The target is UPF0235 protein DKM50_10840, from an unclassified member of Candidatus Margulisiibacteriota.

Target sequence: MYLEEHPSYIILNLRVMPKTHKREVAGFYNDRLKIKINAAPEGGKANKEVIAFLSEILKISKSSIEIIHGELSQNKTVKITGIDKKYAESCIVSP

Starting nanobody, numbered sequentially along the chain: DVQLVESGGGLVQPGGSLRLSCAASESFFRGGIMAWYRQGPGEQRELVAVIESESDIYYADSVKGRFTISRDNAKNMVYLLMSNLRPEDTAVYYCNRFRKGPWGQGTQVTVSS

A model of the two together, with the target as the first chain:
Amino acid sequence: MYLEEHPSYIILNLRVMPKTHKREVAGFYNDRLKIKINAAPEGGKANKEVIAFLSEILKISKSSIEIIHGELSQNKTVKITGIDKKYAESCIVSP
Amino acid sequence: DVQLVESGGGLVQPGGSLRLSCAASESFFRGGIMAWYRQGPGEQRELVAVIESESDIYYADSVKGRFTISRDNAKNMVYLLMSNLRPEDTAVYYCNRFRKGPWGQGTQVTVSS
Repeated sequence: MYLEEHPSYIILNLRVMPKTHKREVAGFYNDRLKIKINAAPEGGKANKEVIAFLSEILKISKSSIEIIHGELSQNKTVKITGIDKKYAESCIVSP
Repeated sequence: DVQLVESGGGLVQPGGSLRLSCAASESFFRGGIMAWYRQGPGEQRELVAVIESESDIYYADSVKGRFTISRDNAKNMVYLLMSNLRPEDTAVYYCNRFRKGPWGQGTQVTVSS
């Protein structure tokens, strides 16, 4: 599942497509939320843009968003604090 | 008025099946990632299933294994085959492009004994 509820945080499982024309939520791939970003695939640049894009979508601080697995991979696991699964779903799949 | 029409809803007993249809204009359908959403009484609209291609499909956990989304690109149709229906599946079901509005009237599914 792309979004997992835990007692004090949520987990967002991503498939990141770098070097695209526009940042967008672009459907799903293998039960991961597919997102497109402009940045090159180098982990530092791509990861910063992923965090910035999620901050924008979820309307939360970047400090609440942490990539915990897959920093050098297209398949990333993101920990998010301060919001629940229901709120995150409303922002992501029903904006 | 509208570029899509949902149909196929109805009253069904628990454990029953229904097949929902979504007819869309070619311009609305073409190149789109299509989705079914539902909204139960007093609930927020929630995602049910998404289809980009027959190999790129997503189901919400609550319906996985019971519902099947499909599309017919030649007819500009999207379908939702619902099996083993439960009372909690009672909702108005909406078809649309993924993450897009505006919304049609939807089709009511009621699961009740």

Every structure and binding outcome here is a computed prediction, and none comes from an experiment.

## Variant 1: positions 50 and 52

If Val50 to Ile and Glu52 to Val are engineered into the binder's CDR2, the target is predicted to find it a looser partner. Ile50 still rests against the target's Phe28, but Val52 cannot replace the salt bridge between Glu52 and the target's Lys34. Losing that charge pair is the likelier cost. Only improvements are carried forward, so the starting design remains the running best.

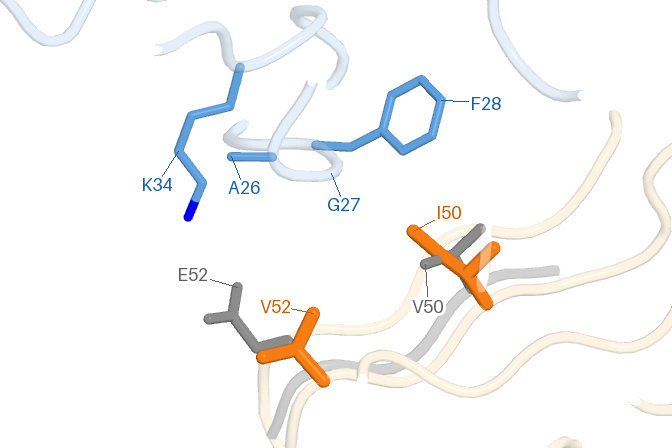
Val50 to Ile and Glu52 to Val near target Phe28 and Lys34, with old side chains gray, new ones orange and target residues blue. Each close-up shows one of several predicted models, with close polar atoms joined by dashes; only those that persist from model to model count as bonds in the text.

## Variant 2: positions 50, 58 and 99

Swapping Val50 to Leu, Tyr58 to Leu and Arg99 to Val makes predicted binding much weaker. In the running best, Tyr58 in CDR2 lies against target Tyr2 and Phe28. Arg99 in CDR3 touches target Val25, Ile92, Val93 and Pro95, and hydrogen-bonds to the Ile92 backbone. The variant has no reliable placement on the target, so we cannot see which contacts fail.

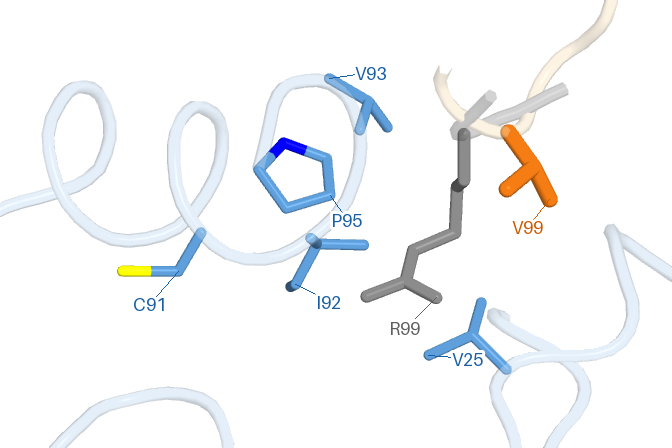
Arg99 to Val beside target Val25, Ile92, Val93 and Pro95.

## Variant 3: positions 58 and 99

Next come Tyr58 to Asp and Arg99 to Gly, and the computed verdict is a severely impaired binder. No dependable complex emerges. Aspartate puts a charge where a ring met the target's aromatic residues, and glycine removes a long side chain altogether. Either could be costly.

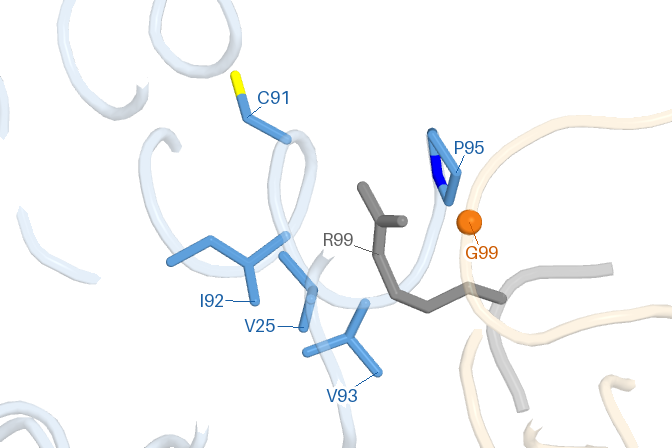
Arg99 to Gly near target Val25, Ile92, Val93 and Pro95.

## Variant 4: positions 50, 58 and 99

With Val50 to Ile, Tyr58 to Phe and Arg99 to Gln, we'd expect binding far weaker than the running best's. These swaps look mild, yet the binding mode becomes uncertain. Ile50 keeps its contact in variant 1 and Phe58 retains a ring, so suspicion falls on the shorter, uncharged Gln99, though nothing isolates it.

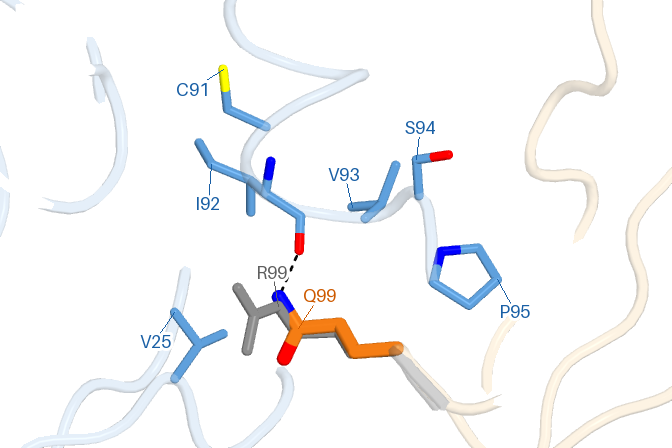
Arg99 to Gln beside target Val25 and the stretch from Cys91 to Pro95.

## Variant 5: positions 58, 98 and 99

Given Tyr58 to Arg, Phe98 to Ile and Arg99 to Gly, the target is predicted to find the binder a far looser partner. Phe98 in CDR3 normally spans target Val25, Gly27 and Phe28 on a strand and Val93 on a helix. Shrinking it and its neighbor together probably strips away much of the contact surface, and no convincing pose remains.

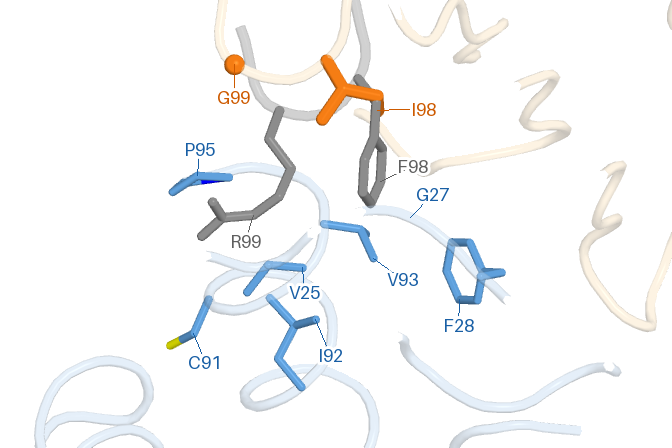
Arg99 to Gly and Phe98 to Ile, overlaid on the earlier pose near target Val25, Phe28 and Val93.

## Variant 6: positions 53 and 100

Swapping Ser53 to Asn in CDR2 and Lys100 to Gly in CDR3 makes predicted binding stronger. Neither position touches the target consistently, before or after, so their contacts don't explain the gain. Glycine might let CDR3 bend more comfortably, but that is a guess. Both swaps enter the running best.

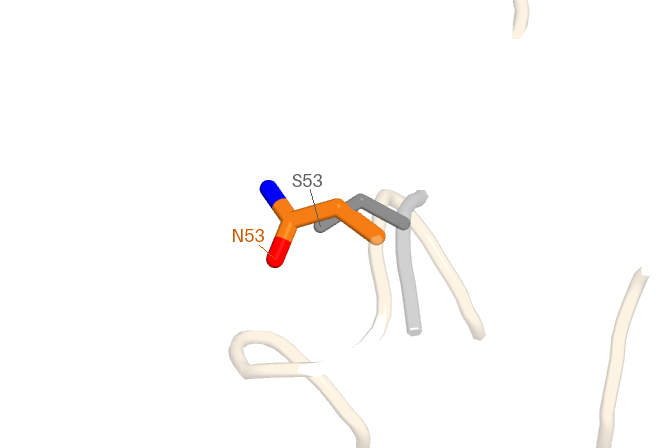
Ser53 to Asn, with no target residue close enough to draw.

## Variant 7: positions 98 and 99

For Phe98 to Val with Arg99 to Leu, the predicted verdict is a badly impaired binder, and its position on the target is unresolved. In the new running best, Arg99 hydrogen-bonds to the backbone of target Cys91 as well as Ile92. Leucine is suitably nonpolar for the nearby side chains but has no polar tip, while valine offers less reach than Phe98.

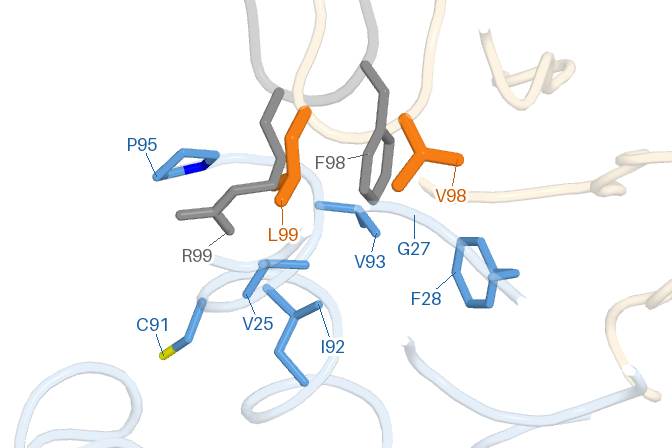
Arg99 to Leu and Phe98 to Val near target Val25, Phe28, Ile92 and Val93.

## Variant 8: positions 33 and 99

With Ile33 to Asp and Arg99 to Lys, we'd expect binding well below the running best's. Ile33 in CDR1 leans on the target's Ala26, a poor partner for aspartate's charge. Lysine keeps arginine's positive charge but lacks its broad hydrogen-bonding group. With no trustworthy pose, we cannot divide the blame.

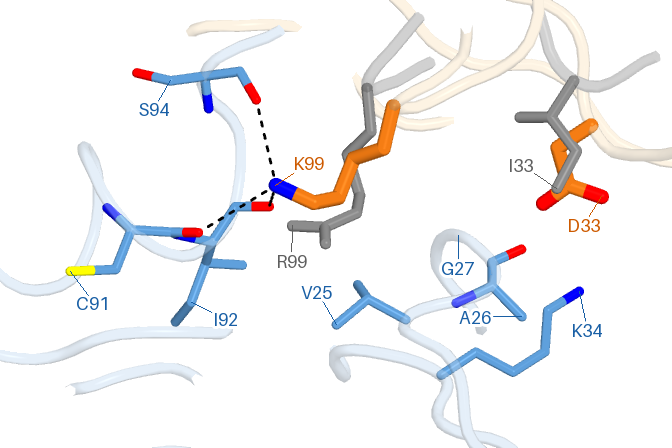
Arg99 to Lys and Ile33 to Asp near target Val25, Ala26 and Ile92.

## Variant 9: positions 58 and 99

If Tyr58 to Trp and Arg99 to Tyr go into the binder, the target should find it a much looser partner, according to the prediction. No clear docking arrangement survives. Tryptophan may crowd target Tyr2 and Phe28, and a rigid tyrosine may follow the end of the target's helix less well than flexible arginine.

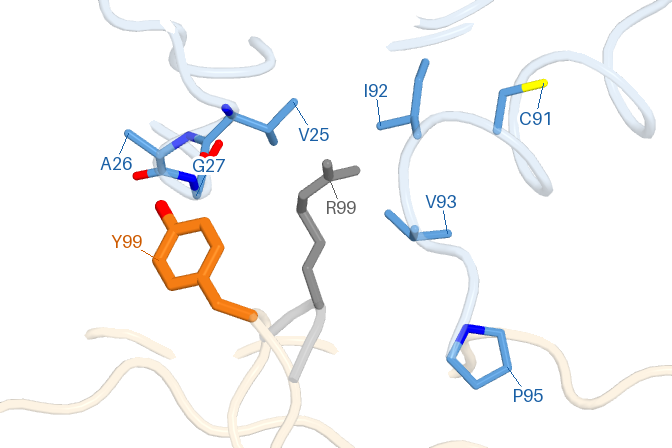
Arg99 to Tyr beside target Val25, Ile92, Val93 and Pro95.

## Variant 10: positions 33 and 99

Swapping Ile33 to Leu and Arg99 to Tyr makes modelled binding far weaker, again without a settled pose. Leucine preserves the size and nonpolar character of the residue facing target Ala26. That points toward Tyr99, shared with variant 9, although leucine's different branching could matter too.

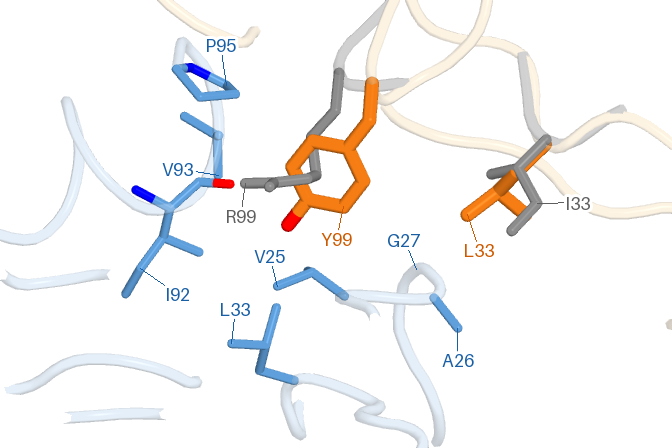
Arg99 to Tyr and Ile33 to Leu, overlaid on the earlier pose near target Val25, Ala26 and Ile92.

## Variant 11: positions 54 and 56

For Glu54 to Pro with Asp56 to Asn, both in CDR2, the computed verdict is an improved binder. Asp56 only grazes target Phe28, Tyr29 and Lys34, whereas Asn56, whose amide can donate a hydrogen bond, forms one with the backbone of target Phe28. Pro54 stays clear of the target, like Glu54, but may stiffen the loop. Either could help, even though Ile33 loses touch with target Ala26. Both swaps are carried forward.

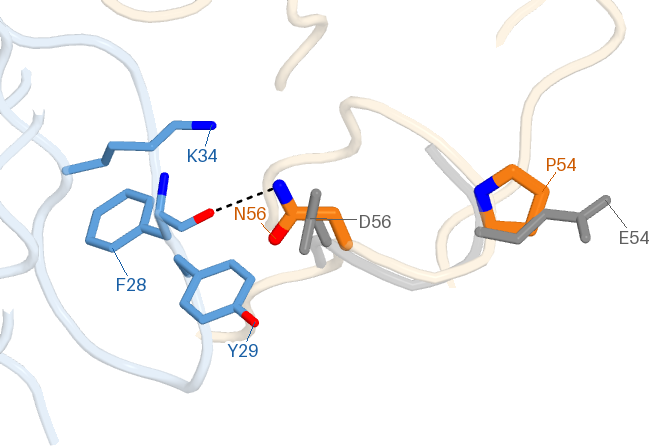
Asp56 to Asn and Glu54 to Pro near target Phe28, Tyr29 and Lys34.

## Variant 12: positions 50, 56 and 98

With Val50 to Thr, Asn56 to Glu and Phe98 to Leu, we'd expect binding on par with the running best's. Thr50 still meets target Phe28, and Glu56 trades the backbone hydrogen bond for a salt bridge to target Lys34. Leu98 keeps target Val93 but no longer reaches the strand, while Ile33 regains target Ala26. Gains and losses seem to cancel, and the running best stands.

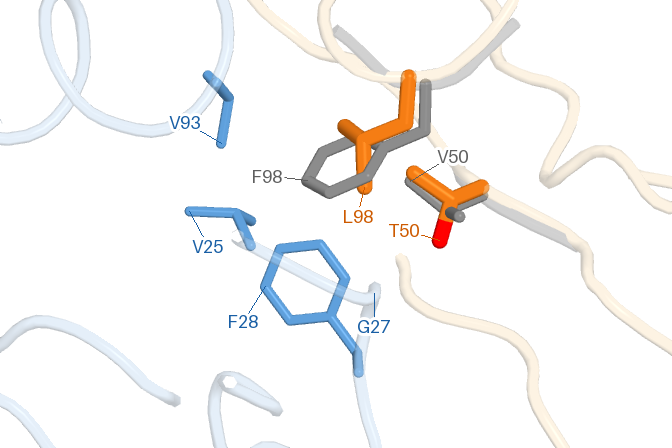
Phe98 to Leu and Val50 to Thr near target Val25, Gly27, Phe28 and Val93.

## Variant 13: positions 56, 98 and 99

Given Asn56 to Asp, Phe98 to Pro and Arg99 to Lys, the target is predicted to find the binder a far looser partner, with no credible pose. Asp56 is tolerated in earlier designs, so the CDR3 swaps are the stronger suspects. Proline removes the aromatic ring and constrains the backbone just where lysine must stand in for arginine.

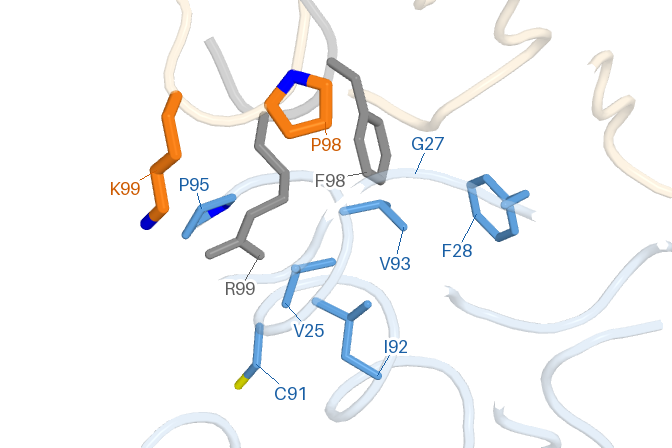
Arg99 to Lys and Phe98 to Pro, overlaid on the earlier pose near target Val25, Phe28, Ile92 and Val93.

## Variant 14: positions 28, 32 and 101

Swapping the binder's own Phe28 to Val, along with Gly32 to Ala and Gly101 to Arg, makes predicted binding stronger. The two CDR1 positions make no lasting target contact in either form. In CDR3, Arg101 reaches where glycine cannot, hydrogen-bonding to the backbone of Pro95, the target's last residue. In the framework, Tyr37 now nestles against target Val93 and Gln44 hydrogen-bonds to the backbone of target Lys86. Arg101 is a plausible contributor, but the credit belongs to the set, and all three swaps join the running best.

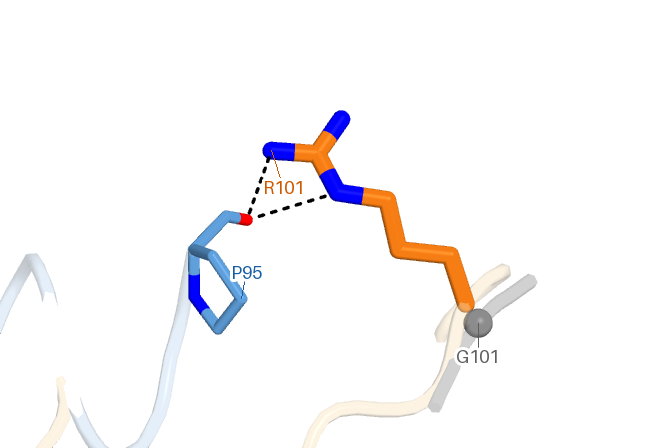
Gly101 to Arg beside target Pro95.

## Variant 15: positions 98 and 101

For Phe98 to Val with Arg101 to Lys, the predicted verdict is an impaired binder. Lys101 preserves the bond to target Pro95, but Val98 touches only target Val93, giving up Val25, Gly27 and Phe28. New contacts from binder Tyr37, Leu47 and Arg99 to target Ser94, Glu89 and Val93, respectively, do not compensate. The lost strand contact is the likely cost, perhaps offset in variant 12 by the accompanying swaps.

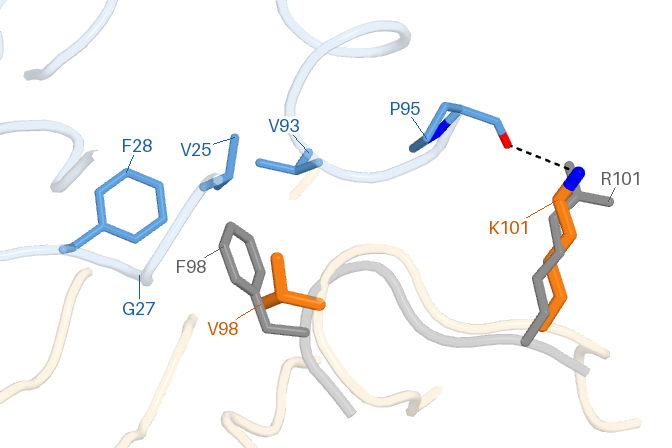
Phe98 to Val and Arg101 to Lys near target Val25, Phe28, Val93 and Pro95.

## Variant 16: positions 33 and 98

With Ile33 to Thr and Phe98 to Asn, we'd expect binding far weaker than the running best's, in which Ile33 again touches target Ala26. Both swaps put smaller, polar side chains against nonpolar surface. The complex becomes uncertain even with Arg99 present, suggesting that arginine cannot hold the interface alone.

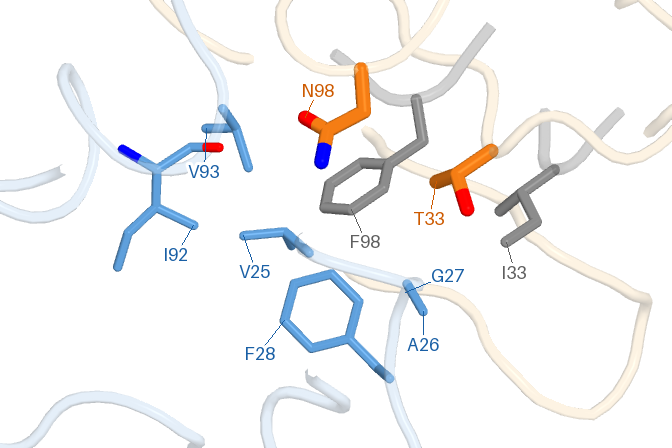
Phe98 to Asn and Ile33 to Thr near target Val25, Ala26, Phe28 and Val93.

## Variant 17: positions 52, 58 and 99

If Glu52 to Asp, Tyr58 to Asn and Arg99 to Asp are introduced, the target is predicted to find the binder a much looser partner. No reliable pose is found. Asp52 may fall short of target Lys34, Asn58 lacks a ring, and Asp99 brings negative charge toward backbone oxygens that favor a hydrogen-bond donor.

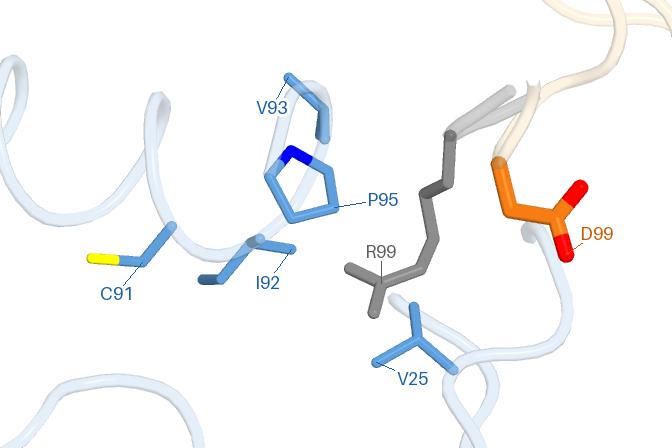
Arg99 to Asp, overlaid on the earlier pose near target Cys91, Ile92 and Pro95.

## Variant 18: positions 50, 98 and 99

Swapping Val50 to Tyr, Phe98 to Glu and Arg99 to Phe makes computed binding much weaker and leaves the binder's placement in doubt. Tyr50 may be too bulky beside target Phe28, Glu98 places a charge in a nonpolar patch, and the Phe99 ring cannot bond to the target's backbone as arginine does.

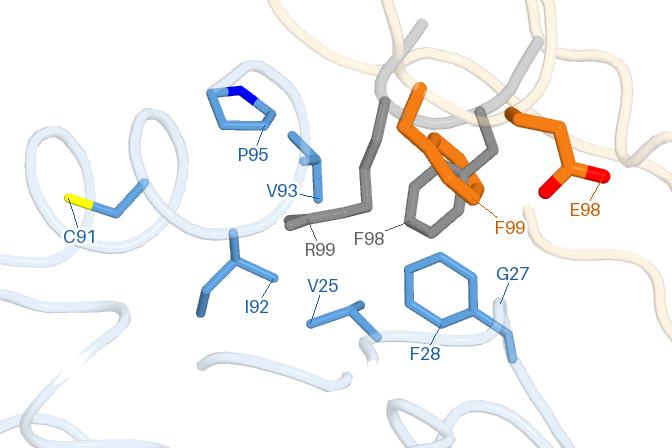
Arg99 to Phe and Phe98 to Glu, overlaid on the earlier pose near target Val25, Phe28, Ile92 and Val93.

## Variant 19: positions 33 and 99

Ile33 to Leu and Arg99 to Tyr return on the current running best, and the predicted verdict is a severely impaired binder. This time there is a pose to inspect. Tyr99 keeps target Val25, Ile92 and Pro95, including the Ile92 hydrogen bond, but loses Val93. Leu33 only brushes target Ala26 and Gly27. Binder Tyr37 lets go of target Val93, and Gln44 loses its bond to target Lys86. Despite a new salt bridge from binder Asp61 to target Lys85, the grip on the helix appears to loosen.

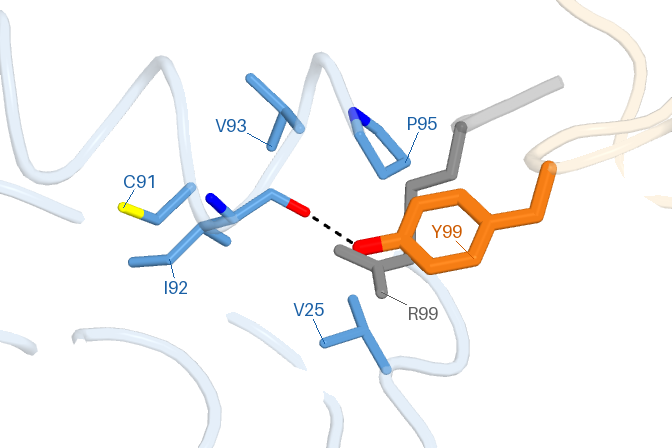
Arg99 to Tyr beside target Val25, Ile92, Val93 and Pro95.

## What the target wants

The overall best is variant 14, which also carries the swaps from variants 6 and 11. It has a confidently modelled interface and is predicted to bind far better than the start.

Final sequence: DVQLVESGGGLVQPGGSLRLSCAASESVFRGAIMAWYRQGPGEQRELVAVIENPSNIYYADSVKGRFTISRDNAKNMVYLLMSNLRPEDTAVYYCNRFRGRPWGQGTQVTVSS

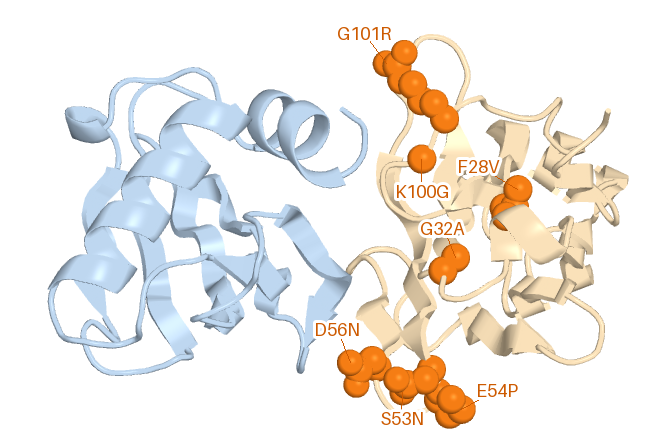
The final complex, with the target pale blue, the binder pale orange and side chains that differ from the start as orange spheres.

The predictions favor a binder that covers both the target's strand from Val25 to Phe28 and its helix end around Val93. Binder Phe98 bridges them, and a large nonpolar ring seems to suit that job. Ile33 covers target Ala26, while Leu47, a compact residue at 50 and aromatic Tyr58 surround target Phe28. Arginine is the favored choice at 99, combining a long contact surface with backbone hydrogen bonding. Every variant replacing it is predicted to be far weaker, though none changes it alone.

Around this core, the predictions favor binder Glu52 and Lys64 opposite target Lys34 and Asp31, and backbone hydrogen bonds from Tyr37, Gln44 and a long basic residue at 101 to target Val93, Lys86 and Pro95. Asn56 is retained, but its hydrogen bond is not among the final contacts. They argue against replacing Arg99, losing the charge at 52, or putting small polar or charged residues at 33, 58 and 98. The gains all come from changing loop positions with little or no prior target contact while leaving the core intact.